Editing a minibinder against the chemotaxis protein methyltransferase CheR

Target sequence: MSETTPLRVLLVDDNDLAAELLAEFVGIVGHQVHVAGTATEGLALATEHAPQVAIVDIILPDMDGYQLAKRLRAQFGANLLILALSGLPRNADHADDAVFDGWLEKPVDLAALESRLQQAAAERAS

Starting binder sequence: SMFGLAALDSPEDIERALEEIRDMLEARLDELERKGEAPREQPQIREALAYVRGFLEPARRAIAAQ

Modelled complex:
């Protein structure tokens, strides 16, 4: 039986191919996932679906992923876990770094992602 | 979804589908590299291949554990 409490996950990444594969993985491990290729689409899906986790690419075609994360934080507060998705290591000196609850360096370690989502689900159940 | 992996019933079916996707992406990447084409598409395919390969490890492990 699944030990995973389903989460609502938003993935914002403009690499359609990689995003769909990552979304398939997240779905296979038991979560509900919606994918956006732009920050604007991501905000619309967030409003519609009220995600519990957002995985946000730092580089997006229409706005900086830090700005997207700030908007999501303003809308959802501490109830939303916001994870950065980046080809670069985390820059703790960035003015808006604190908006992210975690940092996933590309290519994402799928076992680590599964574990992080399981942890988030367990935290919400307590 | 683009790949339909979540609809598959067994680790063996998921492994087979992933192997097909890997082979297709590798062939695409090899072609683009050989011709020196689509430089922005090449890193996107490499990222997708990393996910396919990362998927294959757990699927194979699940099969071996049976």
């Amino acid at each position: 039986m699944s030990e995973t409490t389903p989460l609502r996950v938003l993935l914002v990444d403009d690499n359609d191919l990689a995003a769909e594969l990552l979304a398939e993985f997240v779905g296979i491990v038991g979560h509900q996932v919606h994918v956006a290729g732009t920050a604007t689409e991501g905000l619309a899906l967030a409003t519609e679906h009220a995600p519990q986790v957002a995985i946000v690419d730092i580089i997006l075609p229409d706005m900086d992923g830090y700005q997207l994360a700030k908007r999501l934080r303003a809308q959802f507060g501490a109830n939303l876990l916001i994870l950065a998705l980046s080809g670069l290591p985390r820059n703790a000196d960035h003015a808006d770094d604190a908006v992210f609850d975690g940092w996933l360096e590309k290519p994402v370690d799928l076992a680590a992602l599964e574990s992080r989502l399981q942890q988030a689900a367990a935290e919400r159940a307590s | 979804s683009m790949f339909g992996l979540a609809a598959l019933d067994s680790p063996e079916d998921i492994e087979r589908a992933l192997e097909e996707i890997r082979d297709m992406l590798e062939a695409r990447l090899d072609e683009l590299e050989r011709k020196g084409e689509a430089p922005r598409e090449q890193p996107q395919i490499r990222e997708a291949l990393a996910y396919v390969r990362g998927f294959l490890e757990p699927a194979r492990r699940a099969i071996a554990a049976q």

All structures and outcomes here were computed rather than measured, with each effect judged by comparing predicted interfaces.

The predicted effect of the first mutant, L25A+G54P, was much weaker binding. In the starting design, binder L25 in helix 1 only grazed target L17, and binder G54 in helix 2 only grazed target L110. The mutant could not be placed reliably on the target. Losing leucine's bulk or putting proline in a helix may have disturbed the fold, and neither edit was kept.

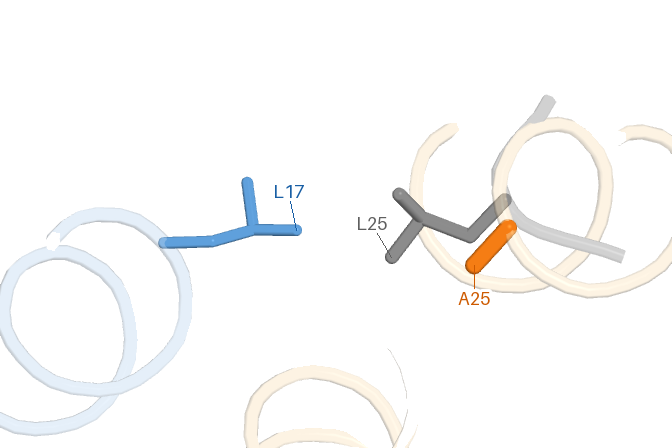
L25A near target L17, laid onto the earlier design's pose, with the old side chain gray, the new one orange and target residues blue. Each close-up shows one of several predicted models, with close polar atoms joined by dashes; the text goes by what most predictions agree on, which may be fewer bonds.

For predicted binding, F3Q+E47F was highly detrimental. F3, in the binder's N-terminal loop, had rested against target E20, L21 and E24. E47, in helix 2, had formed a salt bridge with target K106 and a hydrogen bond to N15, despite lying near the like-charged D13. The pair removed both an aromatic ring and a charge partner, left no dependable pose, and was dropped.

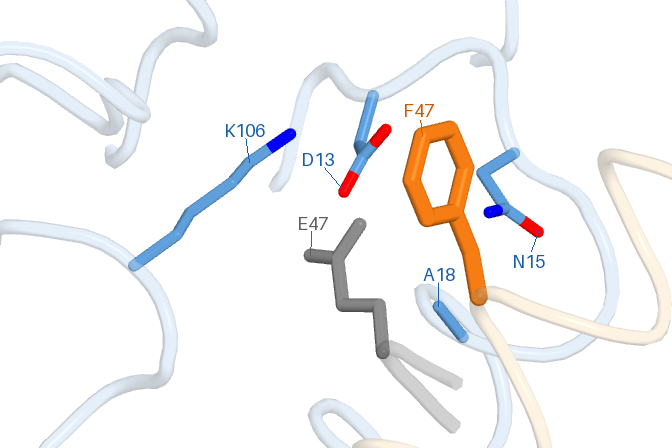
E47F with target D13, N15, A18 and K106.

Relative to the starting design, L5V made a far poorer predicted binder. Loop residue L5 had leaned on target E24 and hydrogen-bonded to it through the backbone. With valine, no convincing complex emerged, perhaps because a side chain branched so near the backbone changed the loop's shape. Leucine stayed.

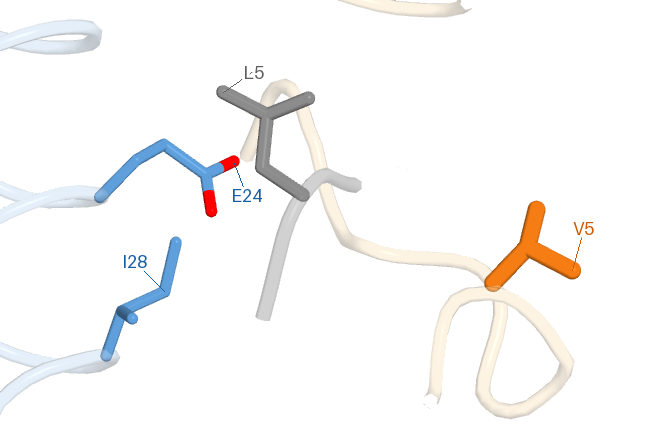
L5V laid onto the earlier design's pose, with target E24 and I28.

With F3Y, binding was expected to get stronger. Tyrosine kept the ring's contacts with target E20, L21 and E24, and added hydrogen bonds to the backbone of L17 and, through its own backbone, to E24. Binder Y51 also gained contact with target L21. The added hydroxyl plausibly anchored a ring that already fitted, and this mutant became the working design.

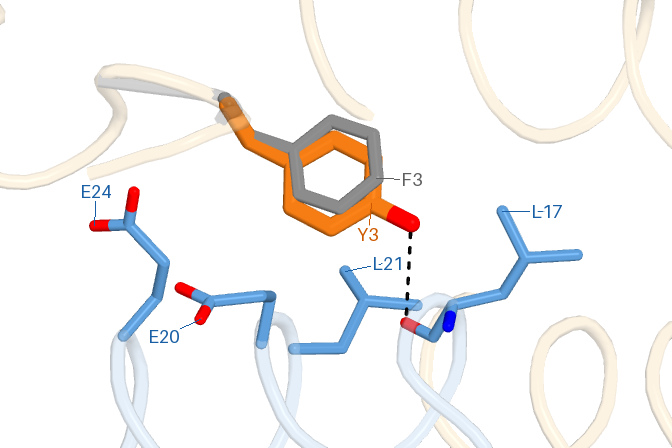
F3Y with target L17, E20, L21 and E24.

G4Y was predicted to be very harmful to binding. The loop glycine's backbone had hydrogen-bonded to target E24, which tyrosine hardly reached, and binder Y3 traded its hydrogen bond to target L17 for simple contact. Glycine may allow a bend that larger residues resist, and it was retained.

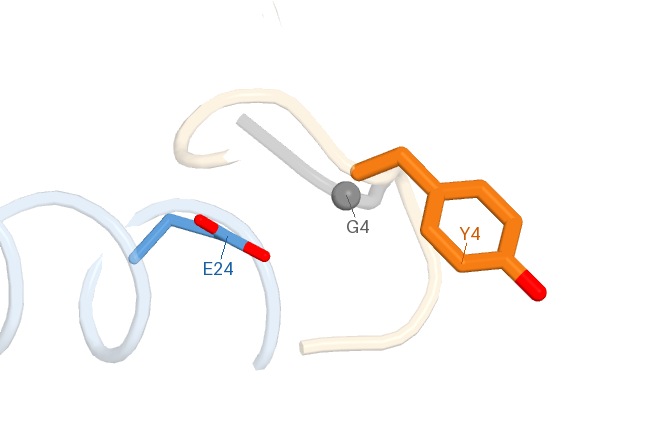
G4Y with target E24.

Compared with the working design, Y3F+A50T gave a poorer predicted binder and was set aside. Without its hydroxyl, binder position 3 lost the hydrogen bond to target L17, while A48 lost contact with target A18. T50, in helix 2, sat against target P107 just as alanine had. The result fitted the earlier gain from tyrosine, though threonine's share was unknown.

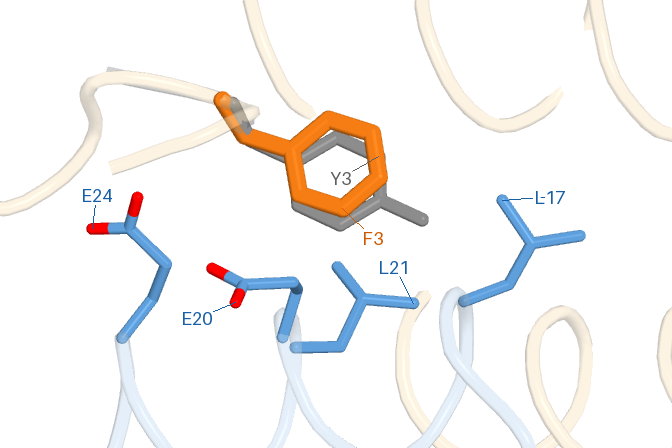
Y3F with target L17, E20, L21 and E24.

M2L+Y51M was predicted to weaken binding, and was not kept. In the loop, L2 held on to target E20 but not D16. In helix 2, M51 touched target A18, L21 and L22, but gave up tyrosine's contacts with P107 and V108, including a hydrogen bond to the V108 backbone that methionine's side chain could not replace. Binder F55 also slipped off target E24 and I28.

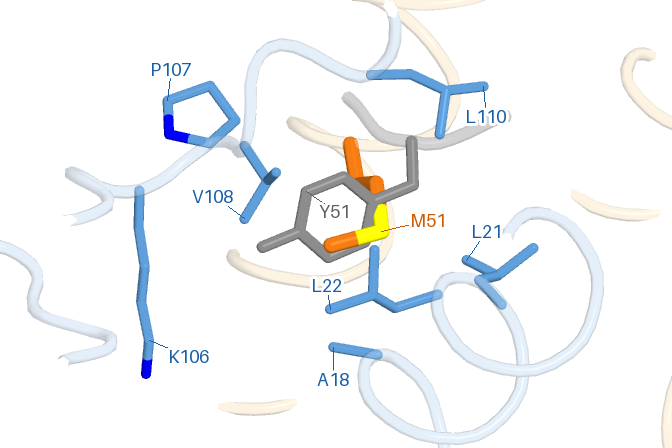
Y51M with target A18, L21, L22, K106, P107, V108 and L110.

S1D was detrimental to modelled binding. The binder's first residue had hydrogen-bonded to target E24, but aspartate made only glancing contact. A negative charge was probably unwelcome beside target E20 and E24, so serine remained.

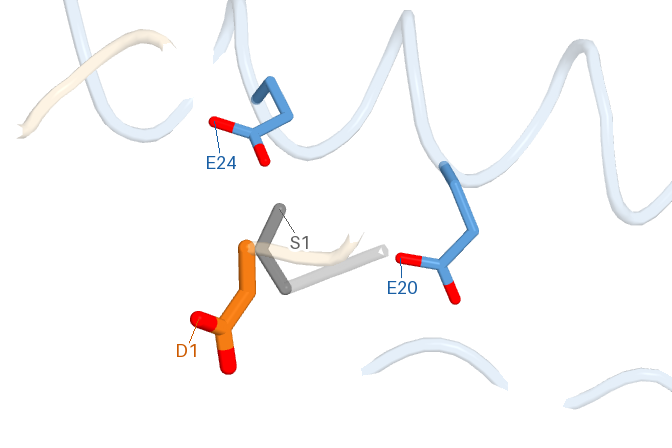
S1D with target E20 and E24.

A48G turned the working design into a much poorer predicted binder. The alanine's methyl group, on helix 2, had nestled against target L17 and A18, and without it the binder found no trustworthy placement. Glycine likely cost both that close fit and some helix stability, and it was discarded.

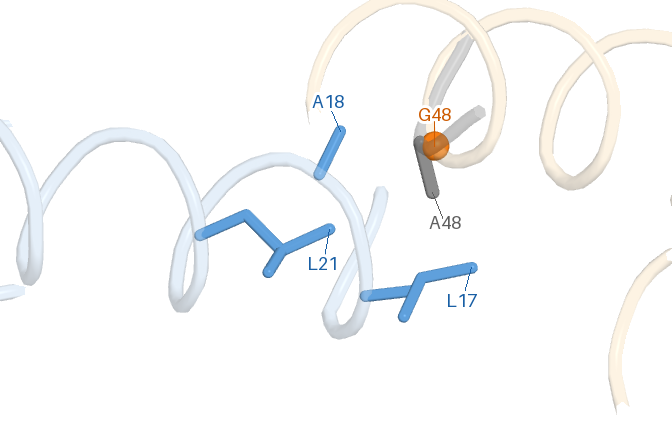
A48G with target L17, A18 and L21.

The expected result of M2E+L5M was far weaker binding. Binder M2 had touched target D16 and E20, whereas E2 scarcely met E20, possibly through charge repulsion. M5 still lay against target E24 but lacked the backbone hydrogen bond, and binder S1 and Y3 lost their bonds to target E24 and L17. New contacts along helix 2 apparently did not make up for the loosened loop, and both edits were dropped.

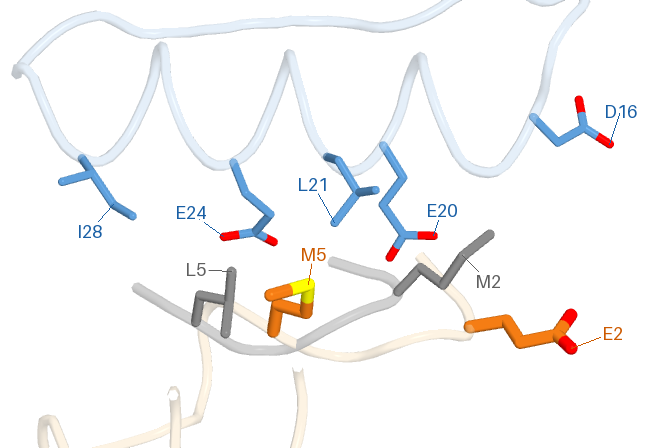
L5M and M2E with target D16, E20, L21, E24 and I28.

Y3V was unfavorable for predicted binding, so tyrosine stayed. Valine still touched target E20, L21 and E24, and both its backbone and binder S1 formed hydrogen bonds to E20. But the tyrosine's bonds to L17 and E24 were gone, and binder F55 left target E24. Nonpolar contact alone seemed a lesser substitute for a ring with a hydroxyl.

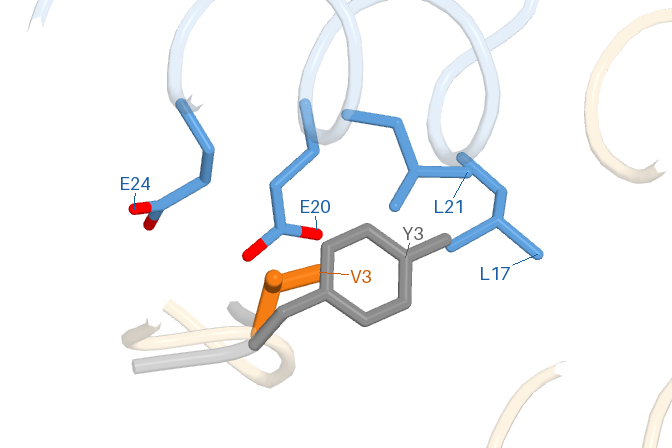
Y3V with target L17, E20, L21 and E24.

Against the working design, Y3F+G54S was a poorer binder in the prediction and went no further. S54 made fuller contact with target L110 than glycine had, and binder M2 gained a backbone hydrogen bond to target E20. However, F3 touched only E20 and L21, without tyrosine's hydrogen bonds, while binder A48 lost target A18 and F55 lost E24 and I28. Serine's own effect could not be separated.

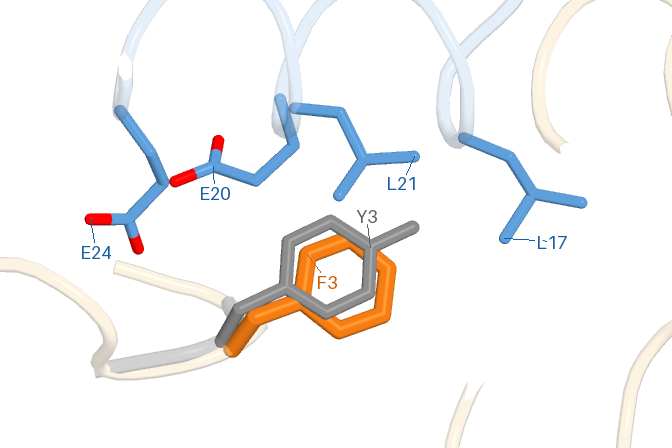
Y3F with target L17, E20, L21 and E24.

The predicted effect of V52M was stronger binding. Both side chains reached from helix 2 to target L21, so the local contacts explained little. Binder Y51 lost L21, but farther along the helix P58 met target F25 and A111, and R61 formed a salt bridge with target E114. The helix may have settled differently, and V52M joined the working design.

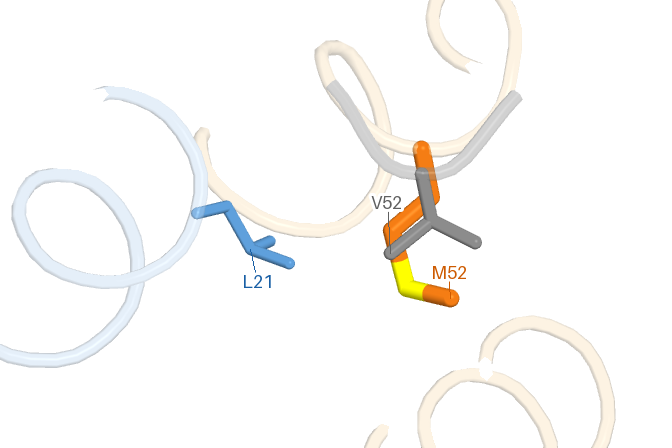
V52M with target L21.

For predicted binding, M2Y+P58F was beneficial, and both edits were carried forward. Y2 stayed against target E20, while its backbone hydrogen bond moved from E20 to E24. Where proline had touched target F25 and A111, F58 spread across F25, I28 and V29, a hydrophobic patch well suited to an aromatic ring. Either edit could have driven the gain, which came despite binder R61 losing its salt bridge and A62 leaving target V29.

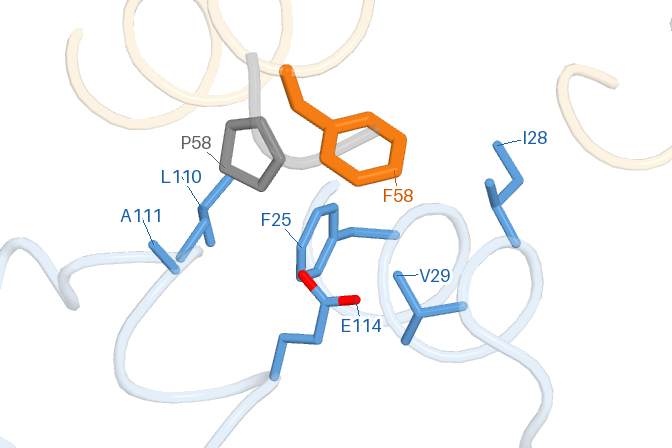
P58F with target F25, I28, V29, L110, A111 and E114.

A6P+M52A gave a roughly equivalent predicted binder, leaving the working design unchanged. Proline has no backbone NH, and P6 touched target E24 without alanine's hydrogen bond. Binder Y2 and Y3 lost their bonds to E24 too, and Y3 its bond to target L17. Meanwhile A52 only brushed target L21, and binder Y51 gained contact with L21 and a hydrogen bond to the backbone of target V108. Gains and losses may have cancelled.

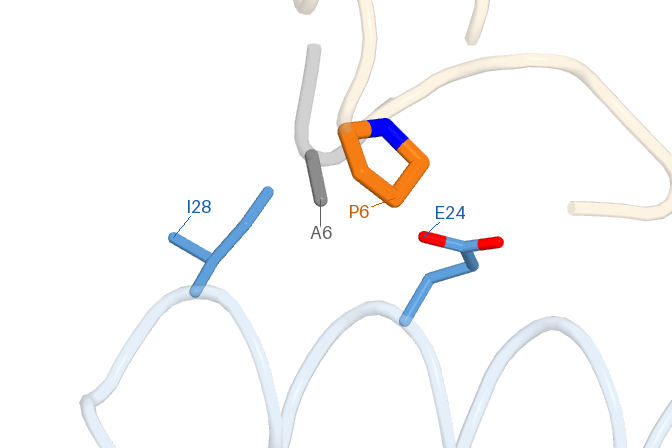
A6P with target E24 and I28.

With A17R+M52A, binding was expected to strengthen, and the pair entered the working design. Binder position 17, in helix 1, had no lasting contact with the target as either alanine or arginine. A52 again drew back from target L21, and binder Y51 again gained L21 and the bond to target V108, this time with the loop's bonds intact. Alanine may have made room for the tyrosine, but neither edit was tested alone.

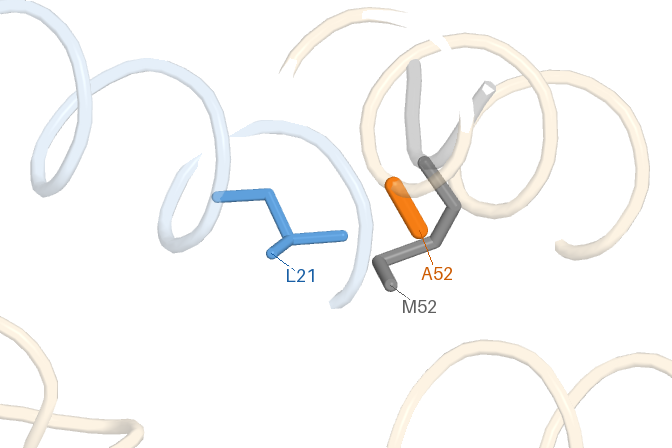
M52A with target L21.

Y51K+F55L was predicted to be severely detrimental and was not adopted. Binder Y51 had spanned target A18, L21, L22, P107 and V108, while F55 had covered E24, F25 and I28. With both rings gone from helix 2, no reliable pose remained. Lysine probably suited the largely nonpolar site poorly, and leucine offered less surface, though their effects could not be told apart.

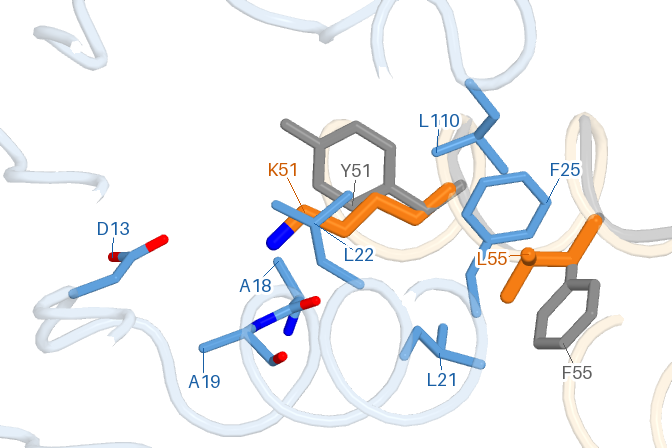
Y51K and F55L laid onto the earlier design's pose, with target D13, A18, A19, L21, L22, F25 and L110.

The best design overall differed from the start by M2Y+F3Y+A17R+V52A+P58F. It had a confidently modelled interface and was predicted to bind far better than the starting design.

Final binder sequence: SYYGLAALDSPEDIERRLEEIRDMLEARLDELERKGEAPREQPQIREALAYARGFLEFARRAIAAQ

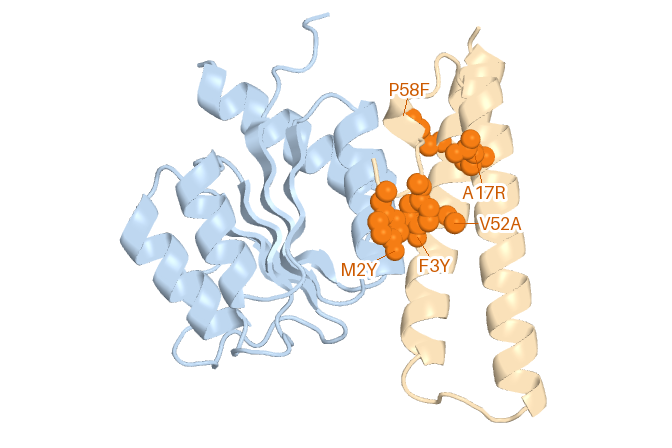
The final complex, with the target pale blue, the binder pale orange and side chains that differ from the start as orange spheres.

The predictions favored a binder whose N-terminal loop wrapped target E24 in hydrogen bonds, with serine at position 1, glycine at 4, leucine at 5 and a tyrosine at 3 that reached the backbone of target L17. Along helix 2, the favored design had glutamate at 47 facing target K106, alanine at 48 against L17 and A18, tyrosine at 51 bridging L21 and V108, and phenylalanines at 55 and 58 over the patch around F25. Support for Y2, R17, E47, A52 and the helix 2 aromatics came from contacts or paired edits, and so was less direct. The predictions argued against acidic residues at the binder's N-terminus, bulk at 4, valine at 5, glycine at 48, and giving up the rings at 3, 51 and 55.